# Designing a minibinder against Metal_3596, a YcgL domain-containing protein

## The two sequences

The target was Metal_3596 from Methylomicrobium; the sequence used may be one domain of it. The binder was an 81-residue minibinder.

Target sequence: MHCFIYKSLQKQDLYLFLRNQDDFSCLPEALKASLGRMEFVFSLEVTPERKLASADPVSVINNLNERGYFLQLPPVLTKPATLQ

Starting binder: GPEVREYTETFPEEDVRSGTAPHSEIARVARDIFNIIADDEVEVTPPNRGGWRVTATFRRDKANGTVELTLRLVKLPPANQ

Modelled complex:
């Protein structure tokens, strides 16, 4: 399935996948307000075989089909109990 | 045929992962791809730029610890054609 990737201008490494380009109407209003300004970065084909950095591709496809969006949160800045 | 331009840049993977790669257009696209996609090769479609269609091809070379990004720009016809 083809989707459209946006990134937050406020929160580093926060990404939003939309099924339809520029269609933020599918987001809950509270979420839309909390995300702030978003910038389109690229479109991507996601299939069940796609390896995503932090998400299961089947779960992403299901969310895009059911809700029109998928939110990828940034990773935790500090790993628990490590001194790296 | 239509006019084509290609730009390729290679970065140490660690510089992309840590966000310390140079602040260039190519480096920013590479970082976004790295944060989203875990495949060793992928093609994505960034926004059109100033009358050019853009395709970005990303490749990880795990043996050398590098990532390579190629932007391929294809000139779009004028809007009236």
């Amino acid at each position: 399935m083809h989707c459209f990737i946006y990134k937050s201008l406020q929160k580093q490494d926060l990404y939003l996948f939309l099924r339809n380009q520029d269609d933020f109407s599918c987001l809950p209003e509270a979420l839309k307000a909390s995300l702030g300004r978003m910038e389109f970065v690229f479109s991507l084909e996601v299939t069940p075989e796609r390896k995503l950095a932090s998400a299961d591709p089947v779960s992403v496809i299901n969310n895009l089909n059911e809700r029109g969006y998928f939110l990828q949160l940034p990773p935790v800045l500090t790993k628990p109990a490590t001194l790296q | 045929g239509p006019e084509v331009r290609e730009y390729t840049e290679t970065f140490p993977e660690e510089d992309v992962r840590s966000g310390t790669a140079p602040h260039s257009e190519i480096a920013r696209v590479a970082r976004d791809i790295f944060n989203i996609i875990a495949d060793d090769e992928v093609e994505v479609t960034p926004p059109n730029r100033g009358g050019w269609r853009v395709t970005a091809t990303f490749r990880r070379d795990k043996a050398n610890g590098t990532v390579e990004l190629t932007l391929r720009l294809v000139k779009l016809p004028p809007a009236n054609q």

Nothing here was measured: the structures were computed, and so was every verdict on whether a variant improved. "The template" means the best-ranked design so far, from which each new variant was made.

## The site

The target offered a mostly nonpolar strand surface (I5, Y15, F17, F40, V41, F42, L44) edged by charged residues: K7, D13, and K51 and R50 in a loop. The binder met it mainly with helix 2, the loop after it, and strand 2. In the starting design, binder I36 sat against I5, Y15, F17 and F42, while R31, D32 and D39 formed salt bridges with D13, K7 and R50.

## The end of helix 2 and the loop after it

Binding was evaluated for N35M/I37V, which was predicted to help. N35, on helix 2, had hydrogen-bonded to the target's D13 and Y15. M35 gave that up but lay against D13, Y15 and P75, keeping its backbone hydrogen bond to Q72. In the loop, V37 still touched L44. A longer nonpolar side chain may suit Y15 and P75 better, though the two substitutions were not separated. This variant became the template.

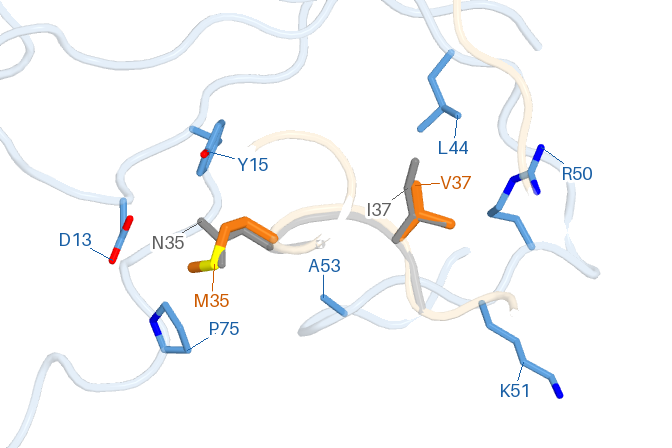
N35M and I37V near the target's D13, Y15, L44 and P75, with old side chains gray, new ones orange and the target's residues blue. Each close-up shows one of several predicted models, with close polar atoms joined by dashes; the text goes by what most predictions agree on, which may be fewer bonds.

Predicted affinity after I36L/D39N/P46Q/P47K stood far below that of the template, which was kept. L36 held every contact of I36. In the loops, N39 kept a hydrogen bond to R50 but lost the salt bridge and the backbone pairing with K51; Q46 gained hydrogen bonds to the backbone of F40 and V41, while K47 lost P47's contact with F40. Removing the negative charge opposite R50 is one likely cost.

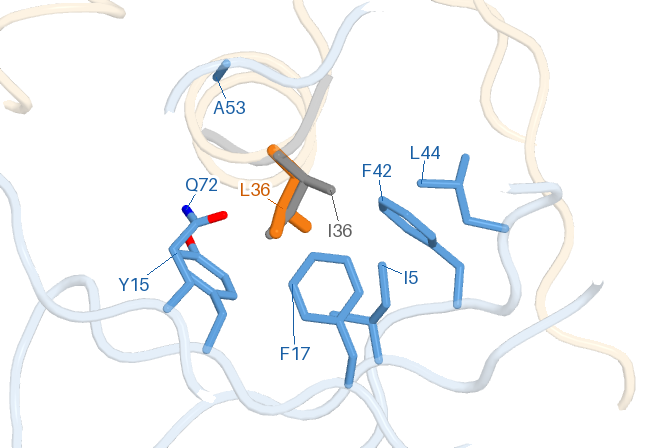
I36L beside the target's I5, Y15, F17 and F42.

Honestly, the D32E/I36V/V37I/P46V mutant looked like a large step backward in the predictions, and the template stood. On helix 2, E32 kept its salt bridge with K7 but lost Y15, and V36 lost I5. I37 added F42 to its L44 contact, and V46 sat more firmly on F40 and F42. Binder R28 also ended up near K7, and that meeting of like charges may have hurt.

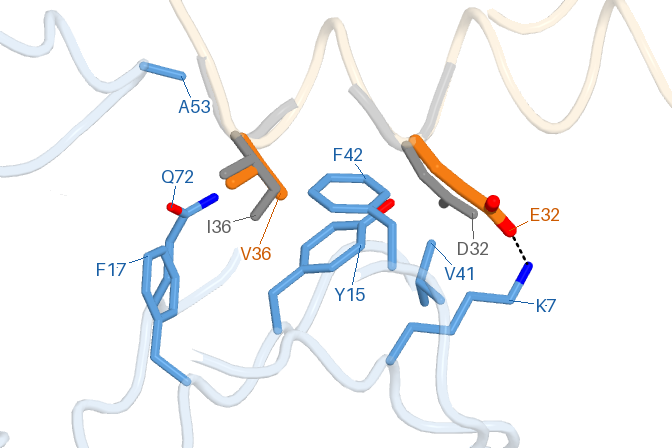
I36V and D32E near the target's K7, Y15, F17, V41 and F42.

## Strand 2 and the loop facing R50

Binding was evaluated for D39Y/V44I, which was predicted to hurt it badly, so the template did not change. Y39 made no lasting contact, losing D39's salt bridge with R50 and its hydrogen bonds with K51. On strand 2, I44 still covered F42. V29 gained V41 and F42, but V37 lost L44. Tyrosine has no negative charge to offer R50, which probably mattered.

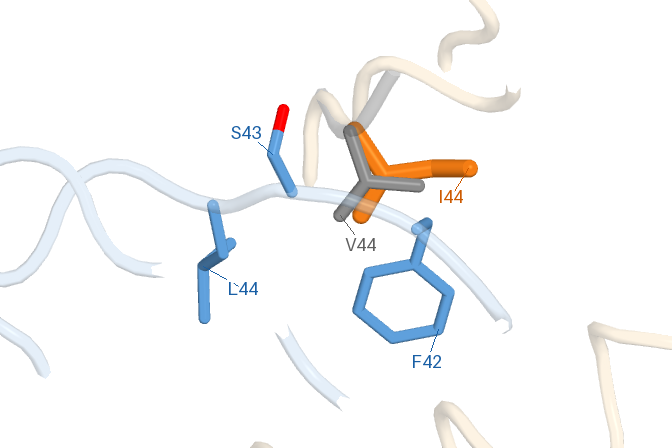
V44I beside the target's F42, S43 and L44.

## Helix 2 across K7, Y15 and D13

Predicted affinity after D32H/M35P/I36V/G50N stood far below that of the template, which was retained. H32 kept hydrogen bonds to K7 and Y15 but not the salt bridge. P35 lost D13 and P75, V36 lost I5 and F42, and residue 50, in a loop, touched nothing before or after. Proline is shorter than methionine, which may explain part of the lost contact.

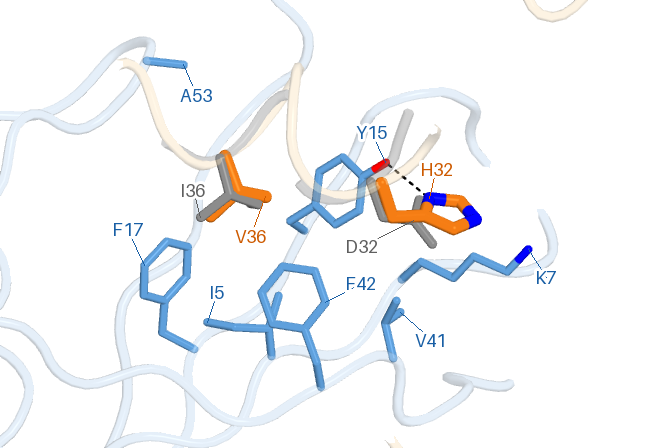
I36V and D32H near the target's I5, K7, Y15, F17, V41 and F42.

Honestly, the D32T/E43K mutant looked like a wash in the predictions, and the template stayed. T32 gave up K7 and the hydrogen bond to Y15, resting instead on Y15, V41 and F42. On strand 2, K43 only grazed L44, as E43 had. Binder R28 formed a new salt bridge with the target's E39 and V29 reached F42, while I36 lost F42. Those gains may have offset the lost charge pair with K7.

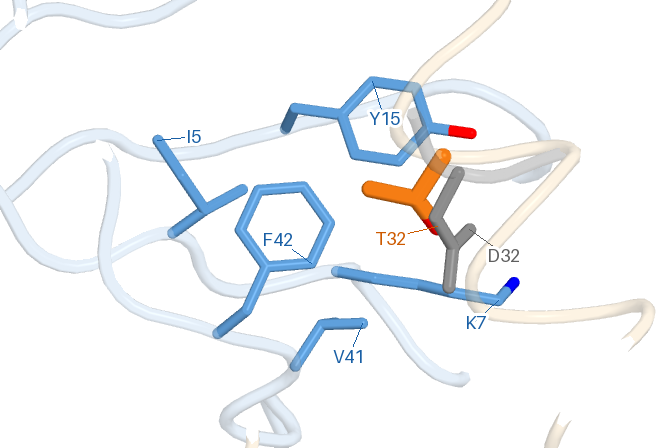
D32T near the target's K7, Y15, V41 and F42.

Binding was evaluated for M35N/I36V/V37I/P46V, which was predicted to hurt it, so the template was kept. N35 regained hydrogen bonds to D13 and Y15 but lost P75. V36 lost I5, I37 added F42, V46 lost its slight touch on F40, and D32 gained F42. Asparagine's smaller, more polar side chain perhaps covered less nonpolar surface.

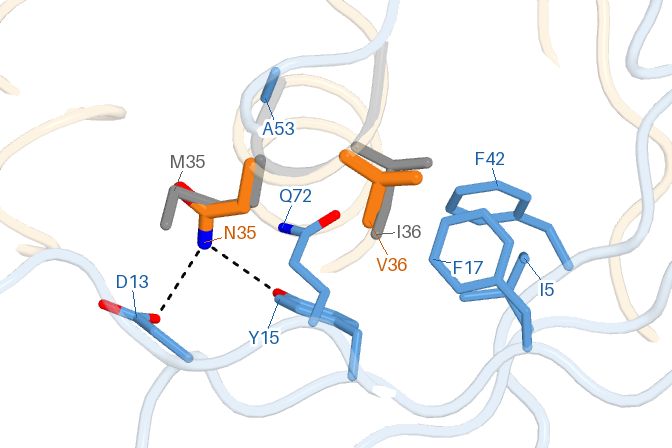
I36V and M35N near the target's I5, D13, Y15, F17 and F42.

Predicted affinity after D32I/I33Y/A38W/T45I stood far below that of the template, which was unchanged. I32 lay on Y15, V41 and F42 without the salt bridge to K7, and Y33 still covered F42. In the loop, W38 added A53 to its K51 and L52 contacts; on strand 2, I45 lost its backbone pairing with S43. An uncharged side chain facing K7 is a plausible weakness.

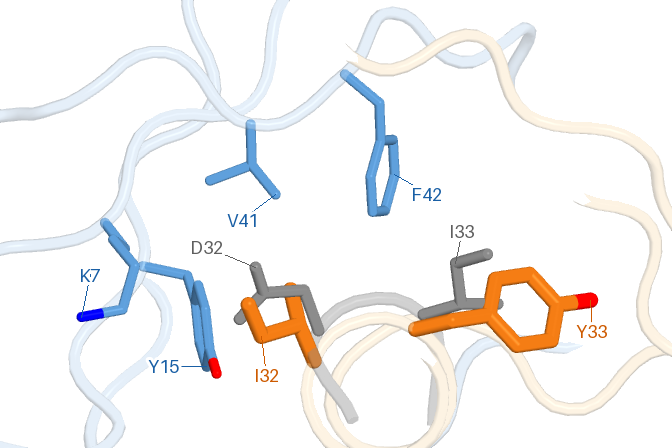
D32I and I33Y beside the target's K7, Y15, V41 and F42.

Honestly, the G19S/E25G/M35K/I36V mutant looked like a wash in the predictions, and the template remained. K35 formed a salt bridge with D13 and still lay against Y15, but lost P75. V36 again lacked I5. S19, in a loop, hydrogen-bonded to Q12, while position 25, on helix 2, touched nothing either way. The positive charge near D13 may have made up for methionine's lost nonpolar contact.

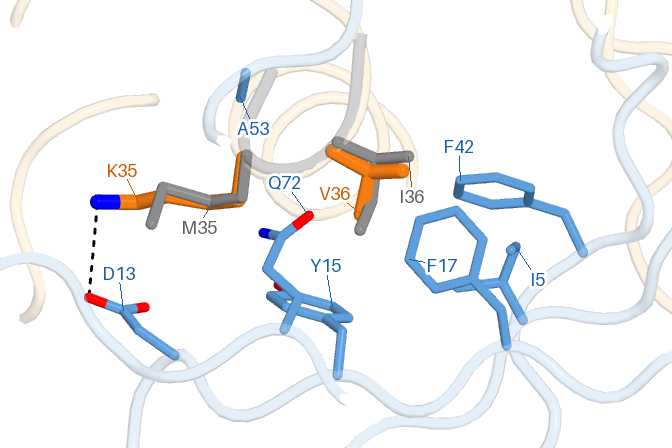
I36V and M35K near the target's I5, D13, Y15, F17 and F42.

Binding was evaluated for D32Q/T45S/P46M/P47W, which was predicted to hurt it, so the template held. Q32 touched only V41, losing both K7 and Y15. S45 kept its strand pairing with S43, and M46 brushed the same residues as P46, but W47 lost F40. Neutral glutamine cannot replace aspartate's charge opposite K7, a likely contributor.

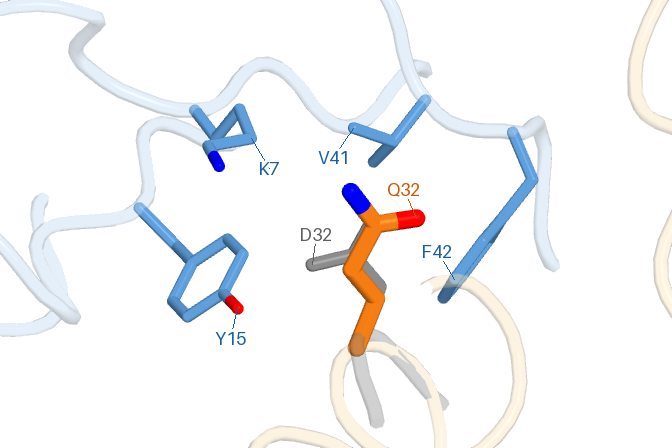
D32Q near the target's K7, Y15, V41 and F42.

## The turn out of helix 2

Predicted affinity after R31L/M35N/V37T/G50D stood far below that of the template, which was kept. The model could not place this variant reliably, so its contacts cannot be read. In the template, R31 paired with D13, M35 covered D13, Y15 and P75, and V37 met L44; G50 touched nothing. Leucine cannot form R31's salt bridge, which may have contributed.

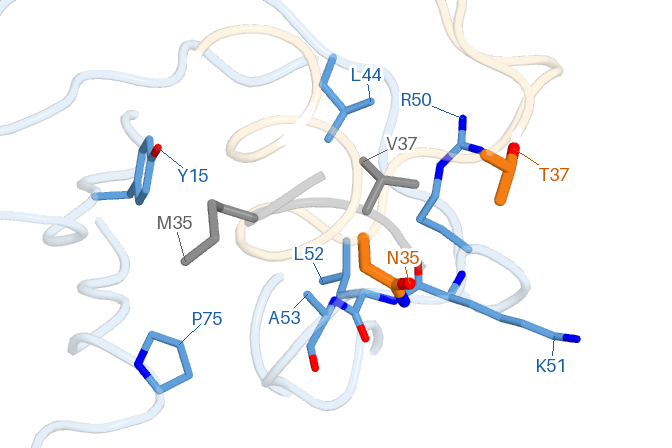
M35N and V37T, with the variant laid onto the earlier design's pose, near the target's Y15, L44 and P75.

Honestly, the M35N/V37W mutant looked like a large step backward in the predictions, and the template stayed. N35 exchanged its contact with P75 for hydrogen bonds to D13 and Y15. W37 touched L44, R50 and L52, more than V37 had. Extra contact did not bring a better prediction; tryptophan's bulk may fit poorly in this loop.

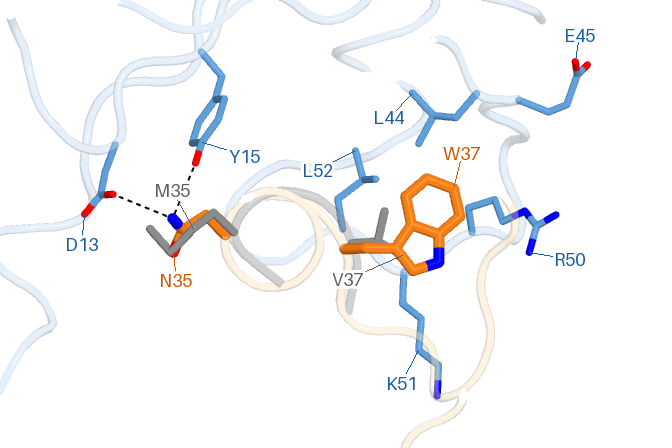
M35N and V37W near the target's D13, Y15, L44, R50 and L52.

## The nonpolar face of helix 2

Binding was evaluated for P12R/E14A/E25Y/I36V, which was predicted to help. Positions 12 (strand 1), 14 (helix 1) and 25 (helix 2) touched no target residue before or after. V36 kept Y15, F17, F42 and the backbone pairing with A53, losing only I5. The contacts do not explain the gain. This variant became the new template, so V36 was now carried forward.

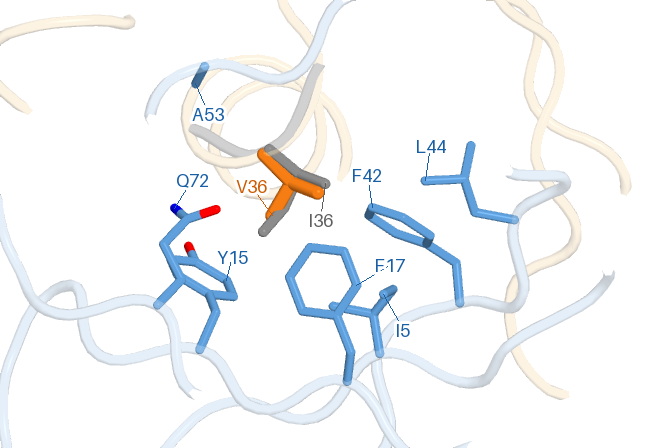
I36V beside the target's I5, Y15, F17, F42 and A53.

Predicted affinity after R31K/I33M stood below that of the template, which was retained. K31 kept the salt bridge with D13, and M33 still covered F42. Elsewhere V44 gained L44, but D39 lost its backbone pairing with K51. Both altered side chains kept their partners, so the direct contacts offer little explanation.

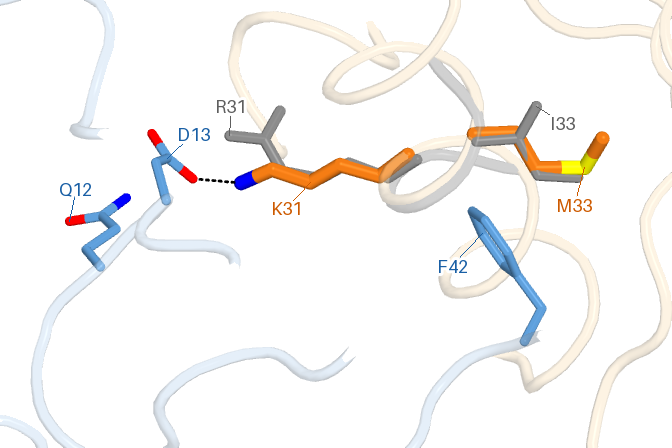
R31K and I33M near the target's Q12, D13 and F42.

## The strand 2 edge

Honestly, the V44A/T45S mutant looked like a wash in the predictions, and the template did not change. A44 still touched F42, and S45 kept its backbone pairing with S43, though V37 lost L44. Pairing through the backbone may make the choice between threonine and serine less important.

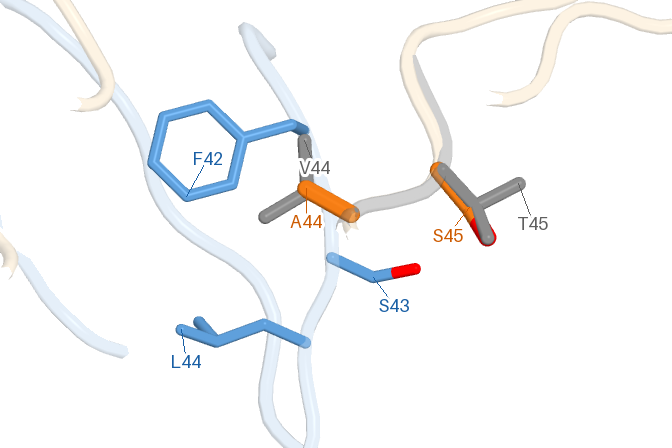
V44A and T45S beside the target's F42, S43 and L44.

## From helix 2 to the P47 loop

Binding was evaluated for D32S/M35Y/V36A/P47S, which was predicted to hurt it badly, so the template stood. S32 lost K7 and only skimmed Y15, V41 and F42. Y35 kept Y15 but lost D13 and P75. A36 kept only its backbone pairing with A53, S47 still met F40, and A38 lost L52. Alanine is probably too small to cover Y15, F17 and F42.

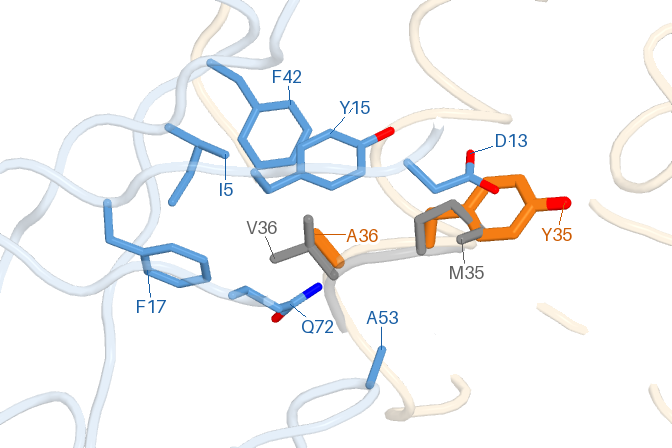
V36A and M35Y near the target's D13, Y15, F17, F42 and A53.

## The design that emerged

The overall best was the P12R/E14A/E25Y/I36V variant, built on N35M/I37V and predicted to be far better than the starting design.

Final binder: GPEVREYTETFREADVRSGTAPHSYIARVARDIFMVVADDEVEVTPPNRGGWRVTATFRRDKANGTVELTLRLVKLPPANQ

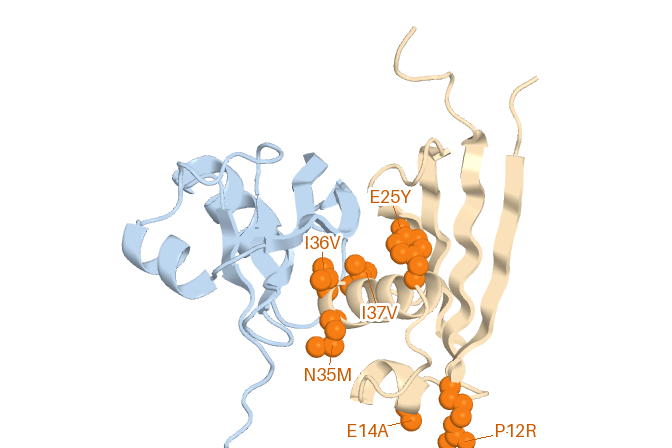
The whole final complex, with the target pale blue, the binder pale orange, and the side chains that differ from the start shown as orange spheres.

## What this target wants from a binder

The predictions favor a nonpolar helix face framed by matched charges. At position 36, valine suffices against Y15, F17 and F42; alanine lost those contacts. At 35, methionine is favored, and lysine was tolerated beside D13; asparagine, proline and tyrosine appeared only in poorer combinations once methionine was in place. Position 33 should stay nonpolar over F42.

For charge, keep a positive residue at 31 for D13, preferably arginine, and a negative one at 39 for R50. Aspartate at 32 pairs with K7 and Y15, yet threonine held level alongside E43K, so it is useful rather than proven essential.

In the loops, a small nonpolar residue at 37 and proline at 47 are the safer choices; at 37, larger isoleucine and tryptophan came only with losses. On strand 2, position 44 tolerates valine or alanine, and 45 should preserve its backbone pairing with S43. Avoid stripping charge from 39 or adding bulk at 37 and 38. Most of these substitutions were tested together, so each lesson remains a computed tendency, not a settled rule.